# Reading an Interface on an ImmA/IrrE Family Metallo-Endopeptidase, Edit by Edit

The target is an ImmA/IrrE family metallo-endopeptidase from Eubacteriales Family XIII. Incertae Sedis, and the sequence shown may be one domain of it. The binder is a minibinder of 91 residues.

Target sequence: METTFNVLGIKITVKEVPVVNKYKPAAGEYDPLTNTITLDESLPRDLKGQTLMHELLHAICFLTGQYDLYEDETAIQSLASALYFLFKNNQF

Starting binder sequence: DDREEVVAALRQLAESFGVDISDEELDRLPESDDFETEAMRILRRIFRRAAEARAASSSPAAARAAAEMDDDGVAEFFRENGDVFVRRFLQ

The site is a largely greasy surface. The target's helices supply L79, L83, L86 and F87, its strands supply F5 and N6, and its loops add L8, Q66 and F92. The starting binder meets this surface with helices 1, 3 and 5. F85 and F89 on helix 5 pack around the target's F5 and L52, M40 and L43 on helix 3 lie against F87, and L13 on helix 1 rests on L79.

Both the structures and the verdicts here are computed, and nothing has been measured at the bench. In each trial, edits are made to the template, meaning the best design so far, and the result is compared with it.

## Trial 1: Q12N

Problem: Q12 sits on helix 1 of the binder. What happens when it becomes asparagine, which has the same amide group on a shorter side chain?

Solution: Q12N is expected to be a weaker binder, so the template stays as it is. In the template, Q12 packs on the target's L79. With N12, the model no longer places the binder reliably, so no new contacts can be read. The shorter side chain probably covers L79 less well.

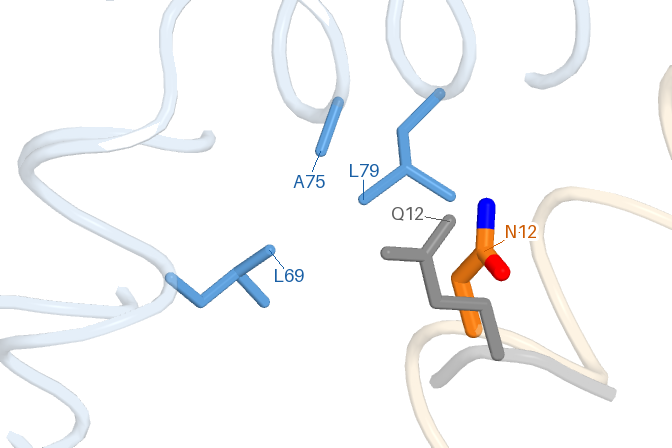
Close-up of Q12N, the variant laid onto the earlier design's pose, with the old side chain in gray, the new one in orange and target residues L69, A75 and L79 in blue. In every panel, a dashed line is a polar contact in that particular model; the text counts only contacts that most of the models share.

## Trial 2: S16R

Problem: S16 is also on helix 1. Does a long, positively charged arginine suit this spot better than a small serine?

Solution: The edit is predicted to be beneficial, and S16R joins the template. S16 makes a hydrogen bond to the target's Q66 through its backbone. R16 keeps that bond and also packs on L69, while the binder's A9 loses its packing on L79. The likely gain is reach, since arginine is long enough to cover target surface that serine cannot.

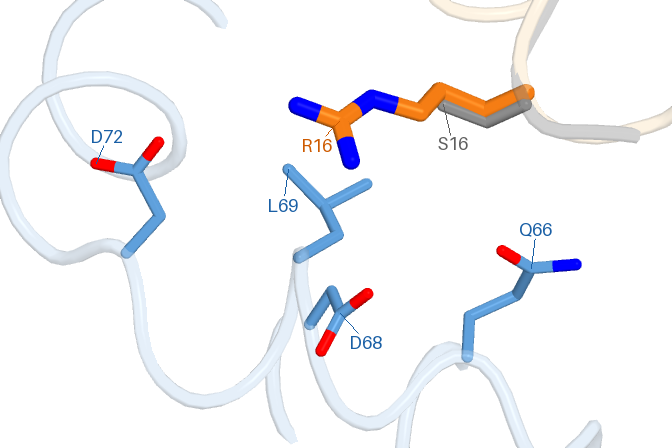
Close-up of S16R with target residues Q66, D68, L69 and D72.

## Trial 3: S58L/V86M

Problem: S58 lies on helix 3 and V86 on helix 5. Can both take larger nonpolar side chains at once?

Solution: Together they are expected to make a much weaker binder, and the template is unchanged. Beforehand, S58 has no lasting contact with the target, while V86 packs on F92. Afterwards the predicted placement is too uncertain to interpret at either position. The trial cannot say which edit does the harm, or whether both do.

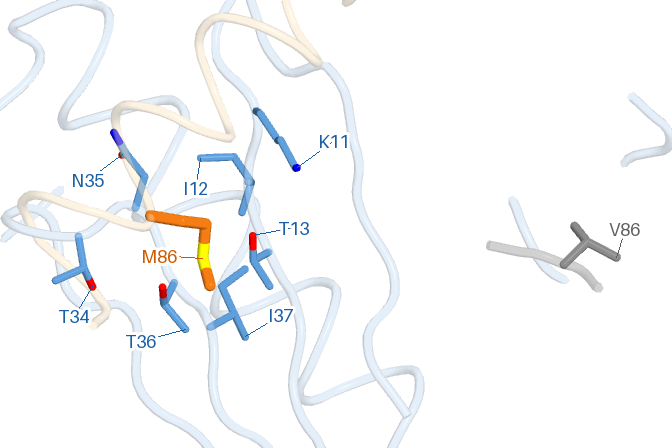
Close-up of V86M, the variant laid onto the earlier design's pose, with target residues K11, I12, T13, T34, N35, T36 and I37.

## Trial 4: G82L

Problem: G82, on helix 5, has no side chain. Would leucine there find greasy partners on the target?

Solution: A much weaker binder is expected, and G82 stays. The glycine only grazes the target's F87 and F92, and with L82 the model loses any dependable pose. Size is the probable reason: helix 5 already runs close to the target here, which may leave little room for a bulky side chain.

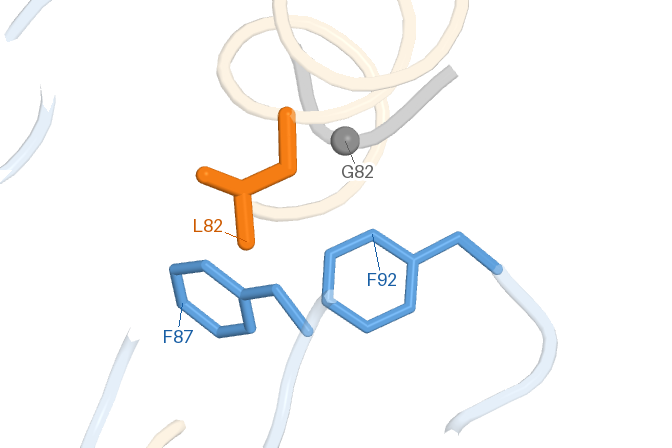
Close-up of G82L with target residues F87 and F92.

## Trial 5: A39S

Problem: A39 sits on helix 3. Does it matter if this small nonpolar residue becomes a small polar one?

Solution: The edit is predicted to be neutral, so the template keeps A39. Both A39 and S39 pack on the target's L86. The two side chains are close in size, which may be why the exchange costs so little.

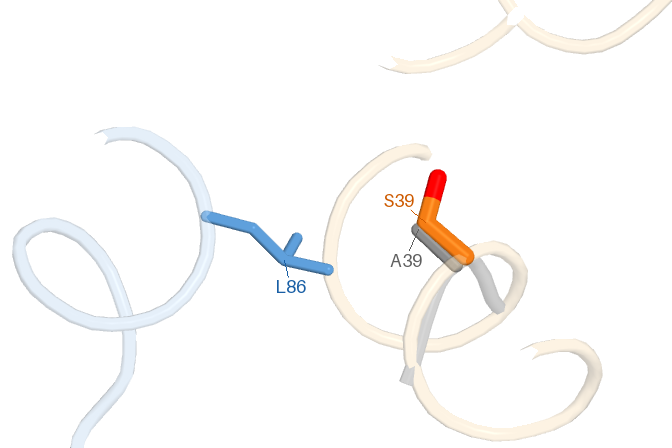
Close-up of A39S with target residue L86.

## Trial 6: D2E/F77T

Problem: D2 opens helix 1, and F77 lies on helix 5. What follows if D2 gains a little length while F77 gives up its aromatic ring?

Solution: The pair is expected to be a stronger binder, and both edits enter the template. E2 packs on the target's F85 just as D2 does. F77 touches N6 and V7, whereas T77 keeps only N6. Elsewhere, R16 trades its backbone hydrogen bond to Q66 for one made by its side chain, and forms a salt bridge with D68, a natural match of opposite charges. The trial does not show which edit brings the gain.

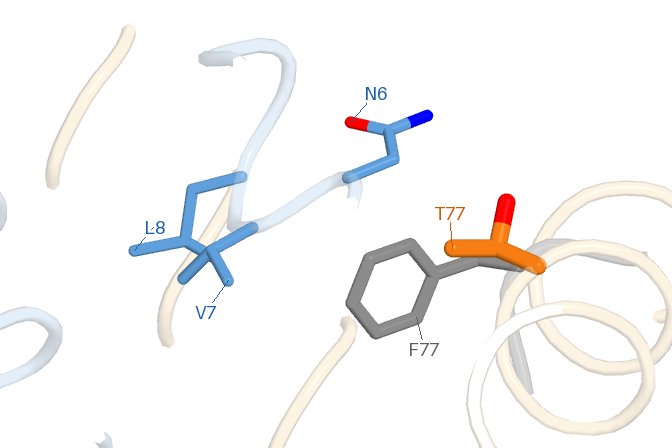
Close-up of F77T with target residues N6, V7 and L8.

## Trial 7: E15R/V84L

Problem: E15 is on helix 1 and V84 on helix 5. Do a reversed charge at one and a larger nonpolar side chain at the other change the outcome?

Solution: Taken together, they are predicted to be neutral, and neither is kept. Position 15 has no steady partner on the target before or after. V84 packs on F5, and L84 adds T3. That extra contact brings no visible advantage, though a pair cannot rule out small effects that cancel.

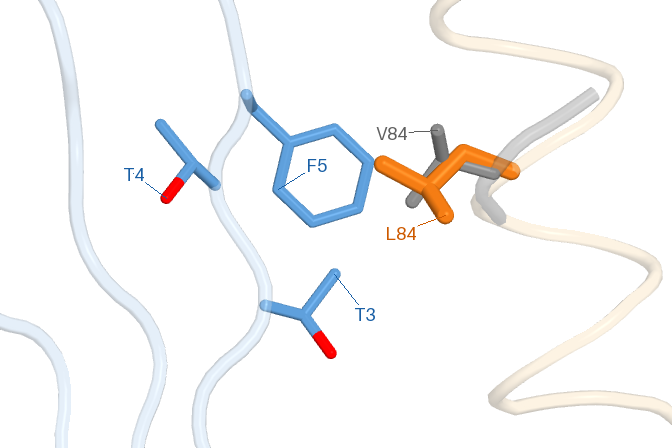
Close-up of V84L with target residues T3, T4 and F5.

## Trial 8: V6W/R16Y

Problem: V6 and R16 share helix 1. Can large aromatic side chains replace both?

Solution: The double edit is predicted to be strongly deleterious, and the template holds. V6 packs on the target's A82, F85 and L86. R16 packs on Q66 and L69, hydrogen-bonds to Q66 and pairs with D68. None of this can be traced in the variant, whose pose is unreliable. Tyrosine has no positive charge to offer D68, which may contribute, but the bulk of W6 could be equally to blame.

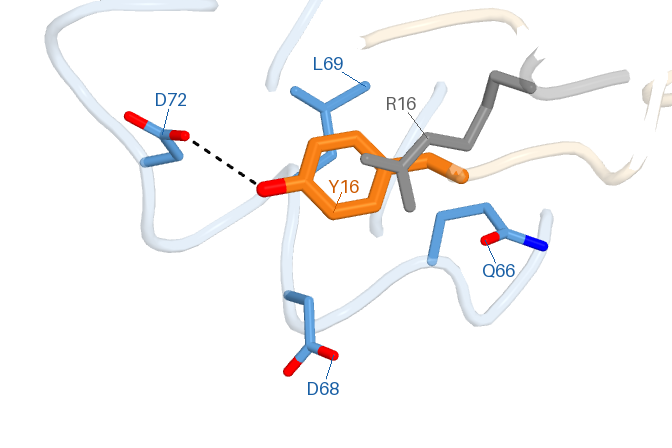
Close-up of R16Y with target residues Q66, D68, L69 and D72.

## Trial 9: A9Y/G82Y

Problem: A9 on helix 1 and G82 on helix 5 are both tiny. Is there space for a tyrosine at each?

Solution: Much weaker binding is expected, and the template does not change. A9 lies lightly against the target's L79 and A82, and G82 does the same against F92. The variant yields no trustworthy pose. Crowding is a reasonable inference, and it agrees with the result for G82L, but the share due to A9Y remains unknown.

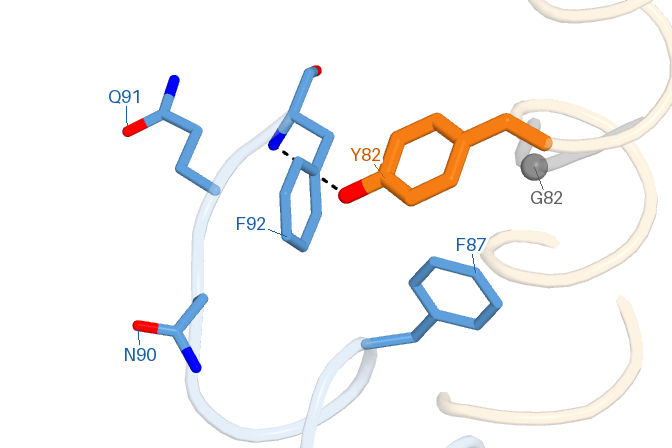
Close-up of G82Y with target residues F87, N90, Q91 and F92.

## Trial 10: R54Y

Problem: R54, on helix 3, is long and charged. Can an aromatic residue do its work?

Solution: It is predicted to be neutral, so R54 remains. R54 packs on the target's L8, I10 and L63, and Y54 packs on the same three. A tyrosine ring can cover nonpolar neighbors much as the long arginine chain does, which would fit the even result.

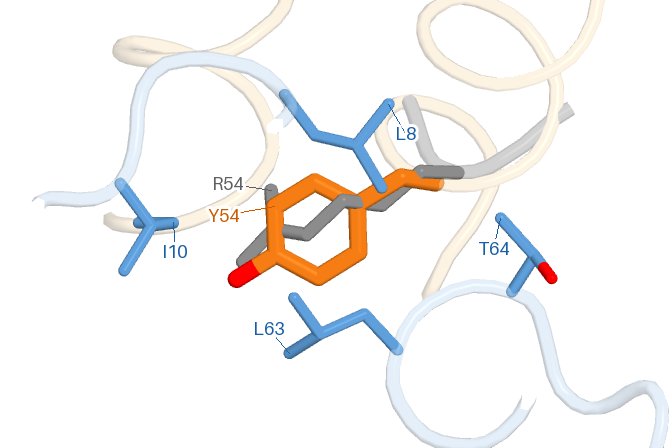
Close-up of R54Y with target residues L8, I10, L63 and T64.

## Trial 11: F78Y/L90A

Problem: F78 and L90 both belong to helix 5. What if one gains a hydroxyl group and the other shrinks to alanine?

Solution: The combination is expected to be a much weaker binder and is set aside. F78 packs on the target's F87, and L90 on Y84 and K88; Y78 and A90 hold no steady contacts. The whole pose shifts as well. F17 picks up C61 and L69, and E36 picks up L86, but V6 lets go of A82 and F85, and R16 loses its hydrogen bond to Q66. Lost nonpolar packing is a plausible cause, though the blame cannot be divided.

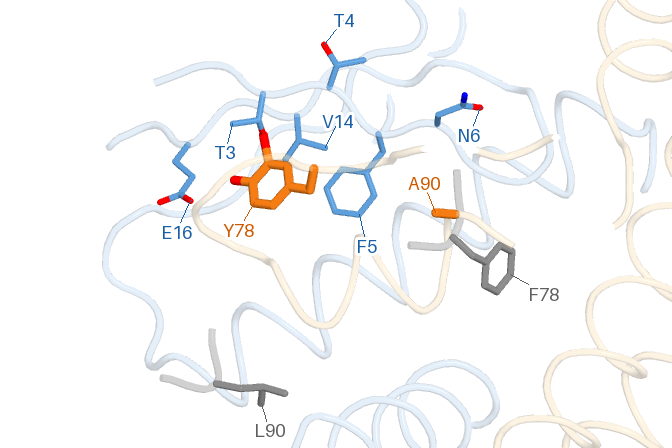
Close-up of F78Y and L90A, the old binder laid onto the new pose, with target residues T3, T4, F5, N6, V14 and E16.

## Trial 12: S57R/N81Q

Problem: S57 is on helix 3 and N81 on helix 5. Do longer polar side chains help at these two positions?

Solution: The pair is predicted to be beneficial, and both edits are carried forward. S57 has no steady partner, but the side chain of R57 hydrogen-bonds to the backbone of the target's L63 and to Y67, and packs on T64 and G65. Q81 keeps N81's packing on F5 and its bond to the backbone of N6, and now packs on N6 too. Nearby, A50 gains L8, A53 gains T64, and R54 gains a hydrogen bond to the backbone of L8, while F78 loses F87. The added reach of R57 probably matters, but N81Q is not tested apart from it.

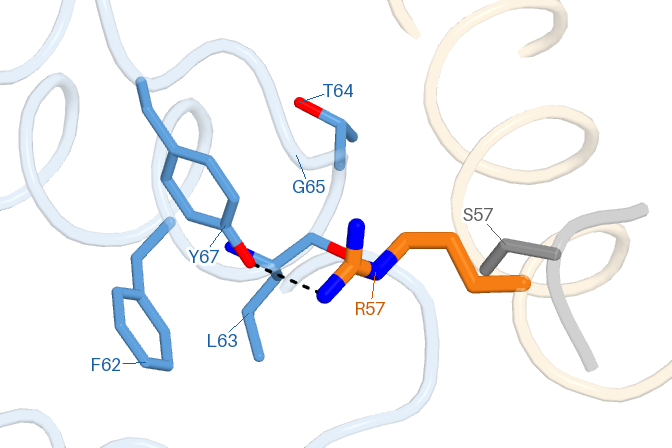
Close-up of S57R with target residues F62, L63, T64, G65 and Y67.

## Trial 13: E36N

Problem: E36 sits on helix 3. Does losing its negative charge for a neutral amide make a difference?

Solution: The edit is predicted to be neutral, and the template keeps E36. E36 packs on the target's N89, and its backbone hydrogen-bonds to N90. N36 retains the backbone bond, and its side chain hydrogen-bonds to the backbone of N89. F78 regains F87, while R88 loses M1. The charge seems to matter little here.

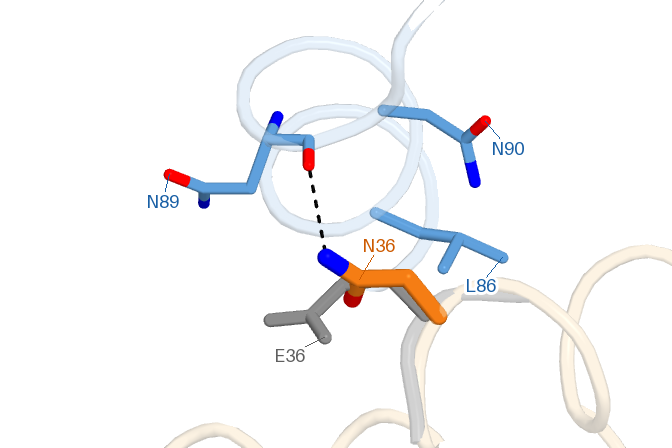
Close-up of E36N with target residues L86, N89 and N90.

## Trial 14: L90T

Problem: L90, near the end of helix 5, comes up again, this time alone. How does the smaller, more polar threonine fare?

Solution: L90T is expected to be a stronger binder and becomes part of the template. L90 packs on the target's Y84 and K88; T90 keeps Y84 only, and F78 returns to F87. The contacts at position 90 do not explain the gain. The result does show that leucine is not essential here.

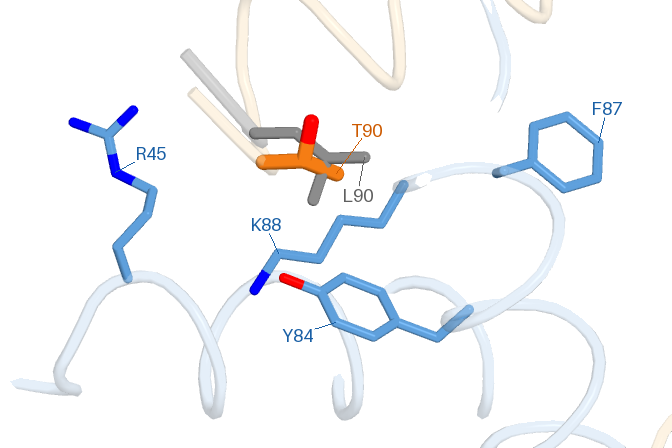
Close-up of L90T with target residues R45, Y84, F87 and K88.

## Trial 15: A51M/A53V

Problem: A51 and A53 are small residues on helix 3. Is there something to gain from larger nonpolar side chains at both?

Solution: Yes, the pair is predicted to be beneficial, and the template takes both. The partners stay the same: position 51 packs on the target's L8, and position 53 on T64. Larger nonpolar side chains may simply cover these neighbors more fully. How the gain splits between the two is unknown.

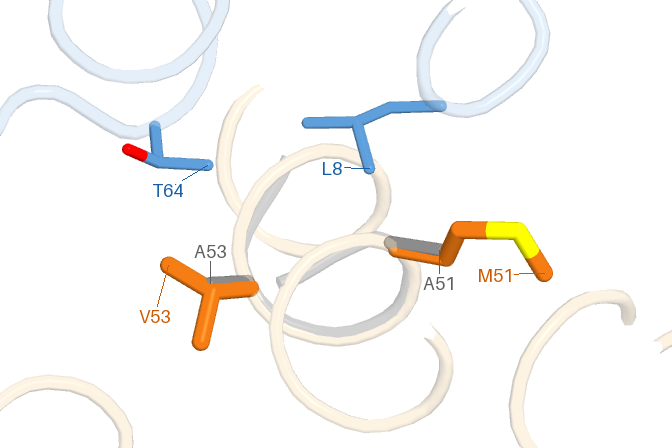
Close-up of A51M and A53V with target residues L8 and T64.

## Trial 16: E5P

Problem: E5 lies near the start of helix 1. Can proline, often awkward inside a helix, stand there?

Solution: It is predicted to be neutral, and E5 is retained. Both E5 and P5 make only slight contact with the target's A82. Proline is usually better tolerated near the start of a helix than in its middle, which may be why nothing is lost.

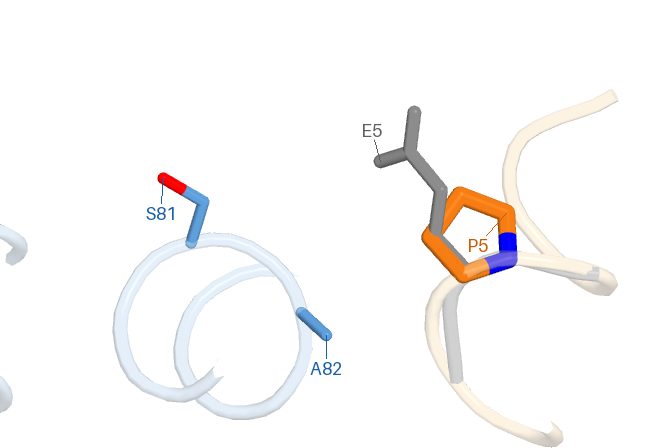
Close-up of E5P with target residues S81 and A82.

## Trial 17: E36N

Problem: The E36 edit returns, now on a template that carries T90, M51 and V53. Does the new background alter the answer?

Solution: No, E36N is again predicted to be neutral, and E36 stays. As before, packing on the target's N89 gives way to a side-chain hydrogen bond to that residue's backbone, and the backbone bond to N90 persists. One interaction appears to make up for the other.

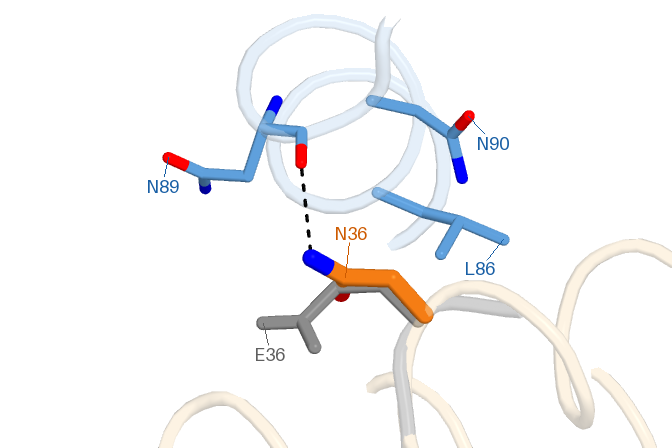
Close-up of E36N with target residues L86, N89 and N90.

## The best design

The overall best is the template left after A51M/A53V. It carries D2E, S16R, A51M, A53V, S57R, F77T, N81Q and L90T, and is expected to be a much stronger binder than the starting design.

Final binder sequence: DEREEVVAALRQLAERFGVDISDEELDRLPESDDFETEAMRILRRIFRRAMEVRAARSSPAAARAAAEMDDDGVAETFREQGDVFVRRFTQ

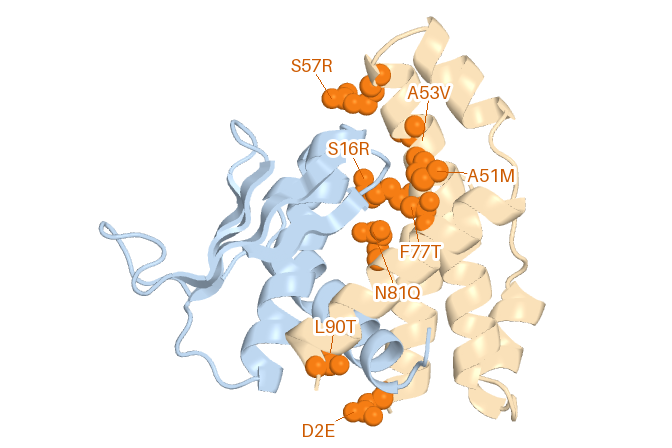
The whole final complex, with the target in pale blue, the binder in pale orange and the side chains that differ from the start as orange spheres.

## What this target wants from a binder

The predictions favor a nonpolar core with longer polar side chains around it. In the final model, the binder's F85 and F89 pack around the target's F5 and L52, M40 and L43 cover F87, and V6 and L13 rest on the helix that carries L79 and A82. These core positions call for nonpolar side chains, although most are never tested alone.

At the rim, reach appears to pay. Arginine at 16 is favored on its own and later meets D68 and Q66. Arginine at 57 finds L63 and Y67, but its benefit is seen only alongside N81Q. Glutamine at 12 is preferred to the shorter asparagine. On helix 3, larger nonpolar side chains at 51 and 53 are favored as a pair, facing L8 and T64.

Some positions are forgiving: serine at 39, tyrosine at 54, asparagine at 36 and proline at 5 are all predicted to change little. Position 90 accepts threonine, while alanine there has been tried only together with F78Y, in a pair that fares badly.

The clearest thing to avoid is bulk at G82, where leucine alone is predicted to be strongly deleterious and tyrosine fails in company with A9Y. Greater caution is also sensible with large aromatics at 6, 9 and 16, and with changes at 58, 78 and 86, but each of those warnings comes from a paired edit and remains provisional.